Client: My target is a bacterial deazaflavin-dependent oxidoreductase of the nitroreductase family, possibly just one domain of it: MPRRSVPRRLLALGLRAPVVLFDLGAGRLLGHRFLLLTHRGRRTGFVRRTVLEVLRWDPDRREAVVLAGFGPDSDWLRNIERAPALEVQVGRDRFVPAHRVLGPAEAAASLAGYEQRNRAIAPIVRAILSRLAGFRYDGSSAGRARLLTELPVVAFWPARQEPA

My starting design is a nanobody: QVQLQESGGGLVQPGGSLRLSCIASGRTSSISNIGWFRQVPGKERTFVSGILLSIGLIYYVNSVKGRFTISRDRAKNTVYLQMNSLKPEDTAVYYCAAELKETKAAYWGQGTQVTVSS

The two are predicted to dock like this:
Amino acid sequence: MPRRSVPRRLLALGLRAPVVLFDLGAGRLLGHRFLLLTHRGRRTGFVRRTVLEVLRWDPDRREAVVLAGFGPDSDWLRNIERAPALEVQVGRDRFVPAHRVLGPAEAAASLAGYEQRNRAIAPIVRAILSRLAGFRYDGSSAGRARLLTELPVVAFWPARQEPA
Amino acid sequence: QVQLQESGGGLVQPGGSLRLSCIASGRTSSISNIGWFRQVPGKERTFVSGILLSIGLIYYVNSVKGRFTISRDRAKNTVYLQMNSLKPEDTAVYYCAAELKETKAAYWGQGTQVTVSS
């Protein structure tokens, strides 16, 4: 998304509300729909915080799955590939994360599940995904497979901790 | 829109201490991070220490942990870098830097020379 128009400014304002809730310590009010990723800029080293929409949450594994909406060159993804992320906060869960990039089948299942849970706003979801993908996404299996060749899907879960 | 002014550099013997100051002015409410970088001639500017202002998170590059302490006086819009147990490899021009919340644009001070030499 190379530039913002007036509608995009309204979208950016909406995205600020989740960040503000996290900053105030109230991020649990967002449930498991958004997570806050704390990571370091790969060039400067300044700490950055990025809100990501959760495609899937597994409460048993405490695993959150997100889409890298700007592709493999997403700043946050490149940052965590250089140095591990400092923290994920999602709902009441707060942990130092490990991460992995999902393979095609698991990524497709995760995105399809997200679309099913949000079917009431399917035109909006498809419009957003189309803009991220750079082509018209129709929600078909073929369209999803094509979209996911360009947009990685990443899972976060608590890094293993040794007993104190 | 953000101006930064450093002070406190100088010449010090190994093992000595210096305290750098950075006064921020302008649109300081738009800053997400403020901190310190340093540059040795012929090399790229490298990160030293910073504060993520939204939650007060303080962080350092490993080579200065335990020796340098960053702090903030909100009333004076000033960030300090207390540098103890200084080593010759700490010799550099030290820059105060601020990163904006929305654009990630960085603003830089003019730098202050720190020289650690016997």

How does it sit on the target?

Consultant: The structures and binding effects here are all computed predictions, with no experimental measurements behind them. Numbering is sequential along each chain and follows no antibody scheme.

The nanobody gathers around a target strand carrying F46, V47, R48 and R49. Target F46 is the centre, contacted by binder N33 in CDR1, Y59 in CDR2, A97 and E99 in CDR3, and F37 and F47 in the framework. Binder N33 and Y59 also hydrogen-bond to the backbone of target V47. Binder L52 rests against target R49, while binder E99 and E102 form salt bridges with target R48 and R16, respectively.

Client: What does G35V in CDR1 do?

Consultant: It is predicted to diminish binding. Binder G35 only grazes target F46, and with valine there the nanobody has no reliable placement. Glycine has no side chain, so a branched replacement may take up room that the target's ring needs.

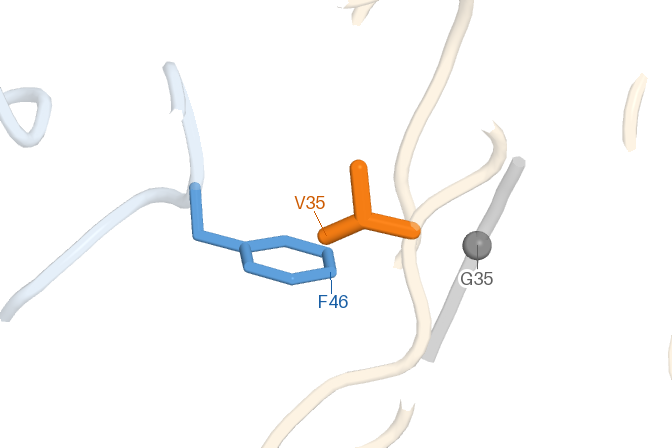
G35V is overlaid on the earlier pose near target F46, with the old side chain gray, the new one orange and the target's residues blue. Throughout, dashed lines are the polar contacts of just the one model drawn; a bond that most other predictions lack is treated as absent in the text.

Client: And I34S, next door?

Consultant: This variant is expected to be a weaker binder. Binder I34 has only marginal contact with target F46, and the serine variant's pose is uncertain. This position usually points into a nanobody's core, so a small polar residue may leave CDR1 less well supported.

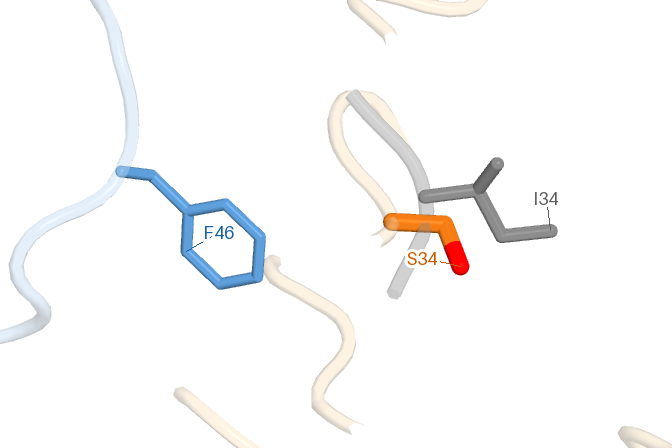
I34S is shown with target F46.

Client: What about N33F, L52F and Y59N together?

Consultant: They are predicted to be strongly deleterious, and no dependable pose emerges. Phenylalanine cannot reproduce a side-chain hydrogen bond from binder N33 to target V47, and asparagine lacks the ring that Y59 lays against target F46 and V47. L52F also adds bulk beside target R49. Any of these could contribute.

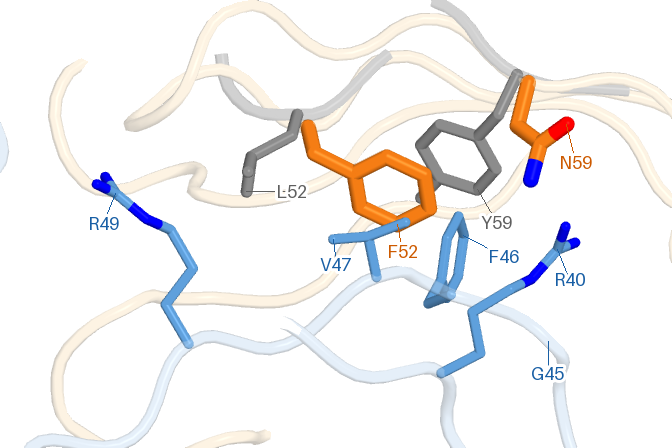
Y59N and L52F are overlaid on the earlier pose, with target R40, G45, F46, V47 and R49.

Client: How does N33Q fare with L100D and K104G in CDR3?

Consultant: The combination is predicted to be neutral, so the starting design stays. Binder Q33 keeps the contact with target F46 and the hydrogen bond to V47, and adds packing against V47. Binder position 100 has no lasting contact either way, and G104 gives up a faint one with target R48. The pose shifts, and binder E44 gains a salt bridge with target R82. Gains and losses may cancel.

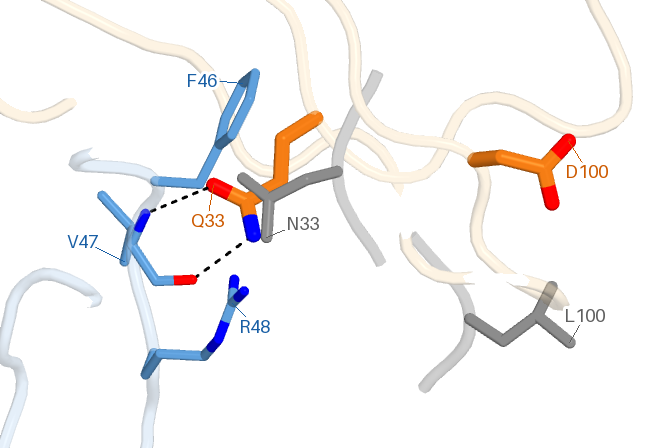
N33Q and L100D are shown with target F46, V47 and R48.

Client: What happens with Y59L alone?

Consultant: It is inferior by the score. Binder Y59 both packs against target F46 and V47 and hydrogen-bonds to the strand's backbone, whereas the leucine variant cannot be placed with confidence. Leucine has neither a ring nor a hydroxyl, which suggests that hydrophobicity alone is insufficient here.

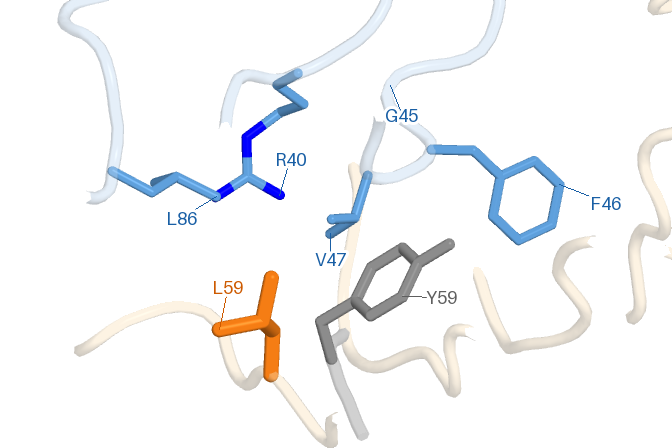
Y59L is shown with target R40, G45, F46, V47 and L86.

Client: And the combination of N33I, G35W and L52E?

Consultant: It is expected to be a much weaker binder, with no settled pose. The mutations remove the amide that bonds to target V47, put a large ring beside target F46, and replace the leucine against target R49. Glutamate could in principle pair with that arginine, but its own effect cannot be separated here.

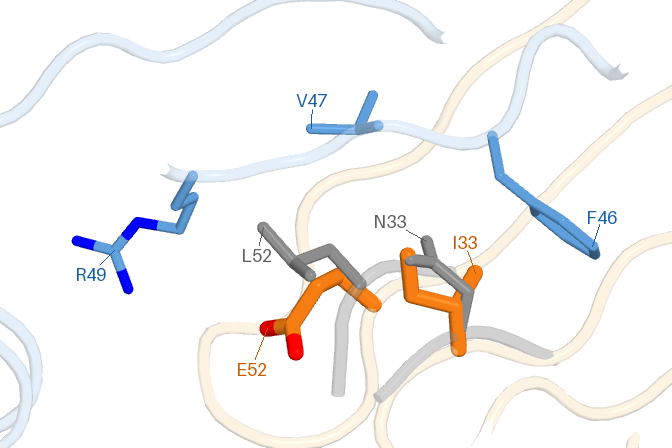
L52E and N33I are overlaid on the earlier pose, with target F46, V47 and R49.

Client: What does A106I in CDR3 do?

Consultant: It is predicted to boost binding, and the variant becomes the best design so far. Binder A106 makes no consistent target contact, but isoleucine reaches target T44 and F46. The longer hydrophobic side chain probably helps enclose the target's ring from a position with room to spare.

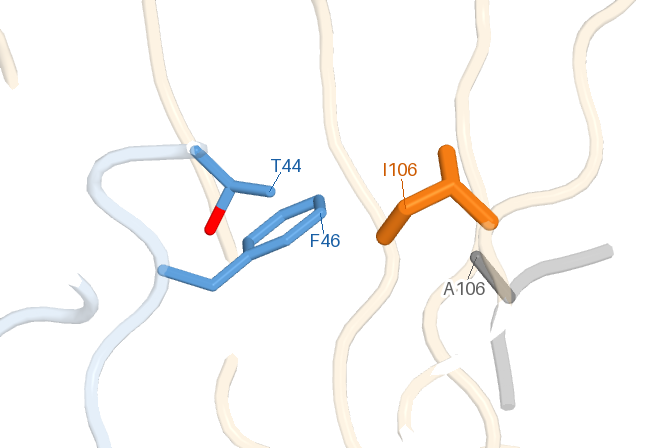
A106I is shown with target T44 and F46.

Client: With I106 kept, what about K104R?

Consultant: That is predicted to be beneficial, and it is carried forward too. In the design with I106, binder K104 lies against target R48. Arginine keeps that packing and adds a salt bridge with target D75. Its positive charge sits close to that of R48, but flat guanidinium groups can stack, and the nearby acid may offset the repulsion.

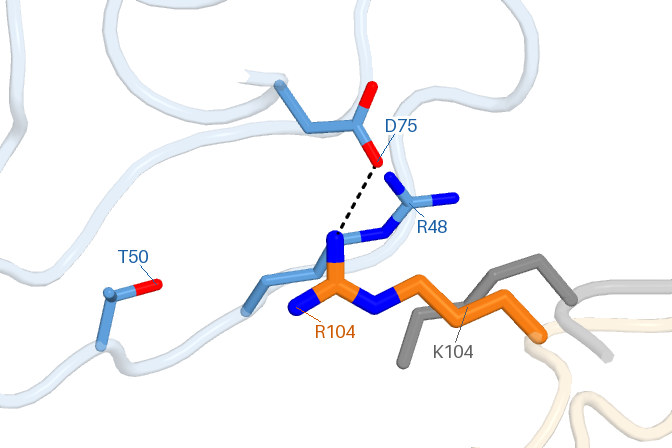
K104R is shown with target R48, T50 and D75.

Client: How do N33Y, I34L and G35A fare on that background?

Consultant: They are far inferior by the score to the best design so far. Binder N33 supplies a hydrogen bond to target V47, while I34 and G35 just brush target F46. The variant has no trustworthy pose, so I can only infer that losing the amide or crowding this stretch spoils the fit.

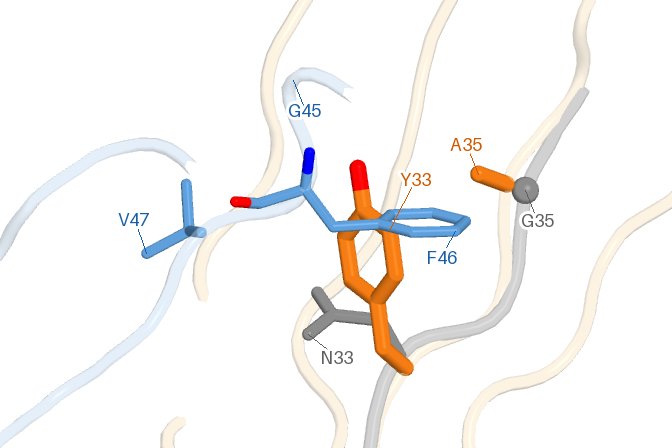
N33Y and G35A are overlaid on the earlier pose, with target G45, F46 and V47.

Client: What about L57F, Y59M and I106Y?

Consultant: Together they are predicted to diminish binding sharply, and the new contacts are uncertain. Binder L57 only skims target V47, but Y59 and I106 both press on target F46. Methionine loses tyrosine's ring and its hydrogen-bonding hydroxyl, and tyrosine at binder position 106 may be too large. The variant does not isolate either explanation.

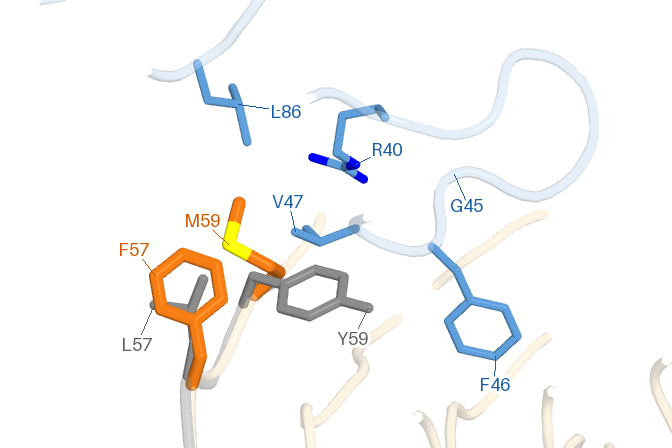
Y59M and L57F are overlaid on the earlier pose, with target R40, G45, F46, V47 and L86.

Client: And I55M with Y59A and R104Y?

Consultant: A much weaker binder is expected, and its position on the target is unresolved. Beforehand, binder I55 contacts target D23 and R49, Y59 holds the target strand, and R104 pairs with target D75. Alanine removes nearly all of the Y59 side chain, and tyrosine cannot form the salt bridge, so several losses may add up.

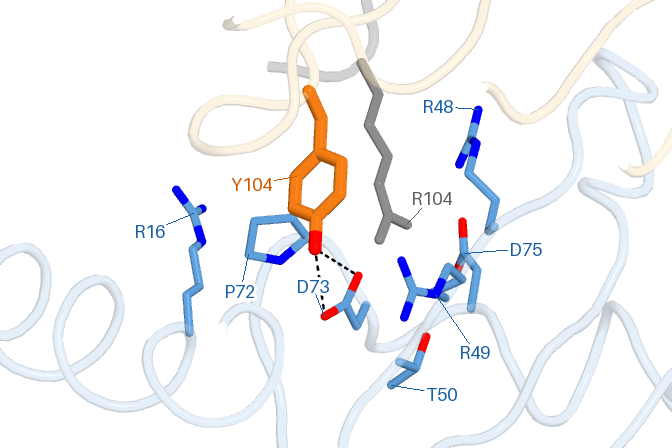
R104Y is shown with nearby target residues, including R16, R48 and D75.

Client: What does S32G in CDR1 do by itself?

Consultant: It is predicted to be deleterious. Neither serine nor glycine has a steady target contact, yet the salt bridge between binder R104 and target D75 disappears. Added loop flexibility might act at a distance, but the local contacts do not explain the result.

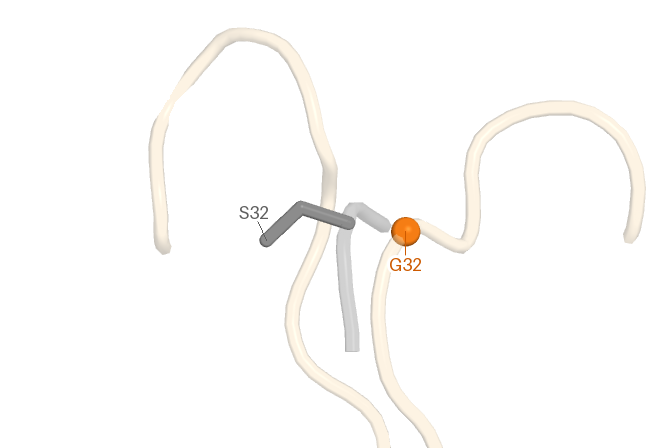
S32G is shown with no target residue close enough to be drawn.

Client: How about N33K, I34G and S54Y?

Consultant: By the score, that variant is far inferior, and it has no reliable pose. Lysine replaces the amide bonded to target V47 and brings positive charge toward an arginine-rich strand. Glycine may remove the core support of binder I34, while tyrosine adds bulk where binder S54 lightly meets target D23 and R49. Their separate effects are unknown.

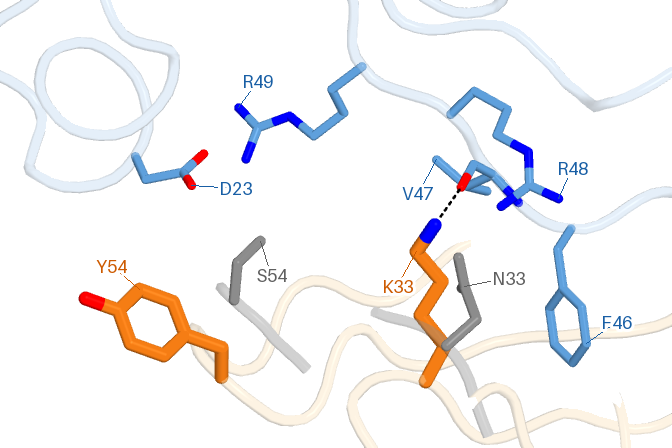
N33K and S54Y are shown with target D23, F46, V47, R48 and R49.

Client: What happens with S32G, N33Q and I58Q?

Consultant: This variant is expected to be a stronger binder, and all three mutations join I106 and R104 in the best design so far. Binder Q33 retains the F46 contact and backbone hydrogen bond on the target, and also packs against target V47. Binder positions 32 and 58 have no steady contact before or after. Elsewhere, binder L52 gains target V47 and Y59 gains target L86, while binder F47 and A97 lose their packing with target F46, and I55 with target R49.

The longer amide may help reseat the strand, but no single mutation earns the credit. S32G alone is predicted to be deleterious, and N33Q also appears in a neutral combination.

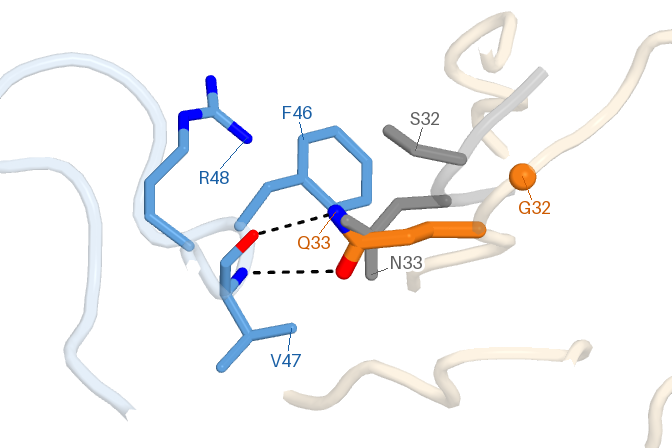
N33Q and S32G are shown with target F46, V47 and R48.

Client: From that design, what does G35R do?

Consultant: It is predicted to diminish binding greatly. Glycine's slight contact with target F46 gives way to a complex that cannot be modelled confidently. A long, charged side chain probably fits poorly so close to that ring.

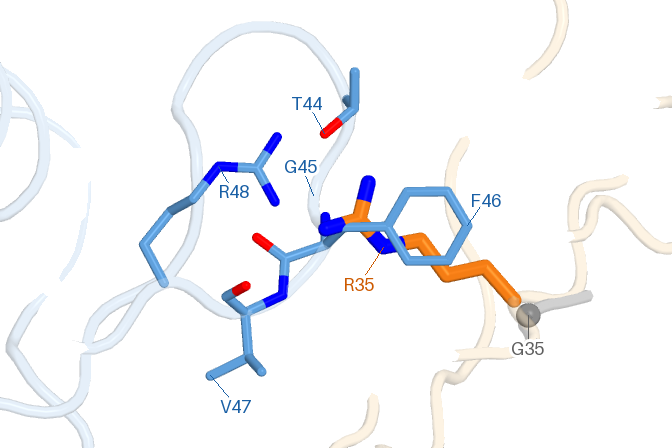
G35R is overlaid on the earlier pose, with target T44, G45, F46, V47 and R48.

Client: And G35I?

Consultant: Isoleucine is also predicted to be strongly deleterious, again without a dependable pose. A hydrophobic residue should suit target F46 chemically, so this result, alongside valine and arginine, points to limited space at binder position 35.

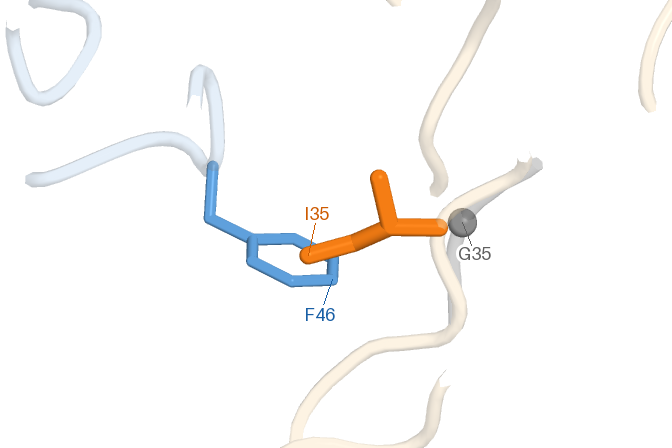
G35I is overlaid on the earlier pose beside target F46.

Client: What about S54H, I55E and E99Y?

Consultant: The variant is expected to be a weaker binder. Binder H54 loses serine's faint contacts with target D23 and R49. Binder E55, where isoleucine only grazes that pair, forms a salt bridge with R49 but sits near the like charge of D23. Binder Y99 still contacts target F46 but loses the salt bridge with target R48.

The pose also shifts. Binder F37 gains target G45, binder F47 moves from target G45 to V47 and L86, and binder Y59 loses its packing with target R40 and F46. These losses and the repulsion plausibly outweigh the gains.

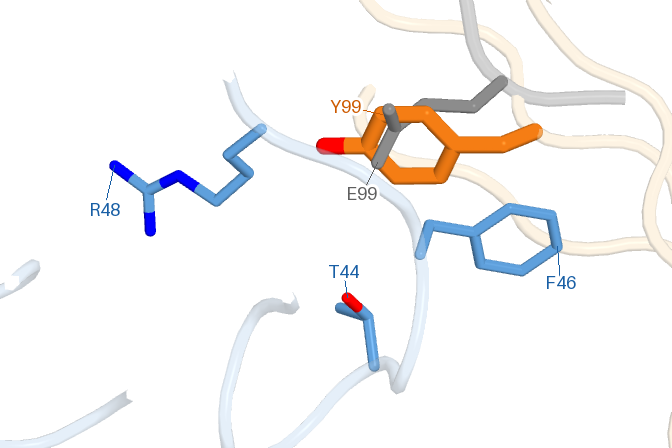
E99Y is shown with target T44, F46 and R48.

Client: How does Q33F fare?

Consultant: It is far inferior by the score. Binder Q33 packs against target F46 and V47 and bonds to the V47 backbone, while the phenylalanine variant has no convincing placement. As a lone mutation, it suggests that a bulky ring cannot substitute for a slim, hydrogen-bonding amide.

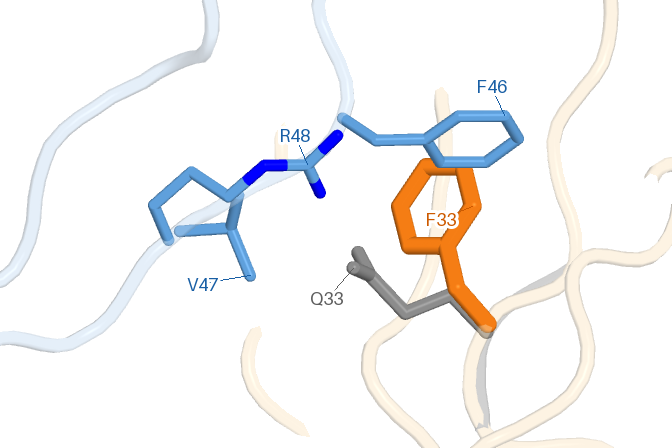
Q33F is overlaid on the earlier pose, with target F46, V47 and R48.

Client: Which design comes out best overall?

Consultant: The one carrying S32G, N33Q, I58Q, K104R and A106I. It is expected to be a much stronger binder than the start, and its interface is predicted with confidence. Its sequence is: QVQLQESGGGLVQPGGSLRLSCIASGRTSSIGQIGWFRQVPGKERTFVSGILLSIGLQYYVNSVKGRFTISRDRAKNTVYLQMNSLKPEDTAVYYCAAELKETRAIYWGQGTQVTVSS

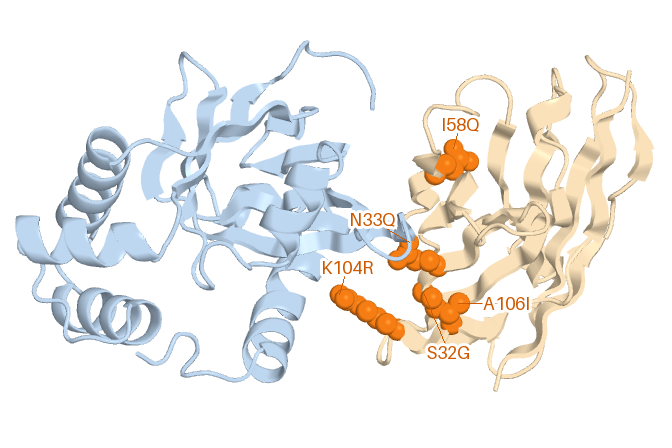
The final complex shows the target in pale blue and the binder in pale orange, with side chains that differ from the start as orange spheres.

Client: So what does this target want from a binder?

Consultant: The predictions favor surrounding target F46 while hydrogen-bonding to the backbone of target V47. An amide at binder position 33, glutamine in the best design, and tyrosine at 59 do both jobs. Binder F37 and a medium-sized hydrophobe at 106, isoleucine here, add packing around the ring. On the flanks, binder F47 covers target R40 and G45, and binder L52 covers target V47 and R49.

Near target R48, they favor glutamate at binder position 99 for a salt bridge and arginine at 104 for packing. That arginine's bridge to target D75 is not a steady feature of the final interface.

They also favor keeping glycine at binder position 35, where every replacement fares worse. Avoid trading I34 for a small polar residue, putting a ring at 33, or replacing Y59. Added bulk appears useful where it reaches across a gap to target F46, and harmful where it crowds that ring or displaces a hydrogen bond to the strand.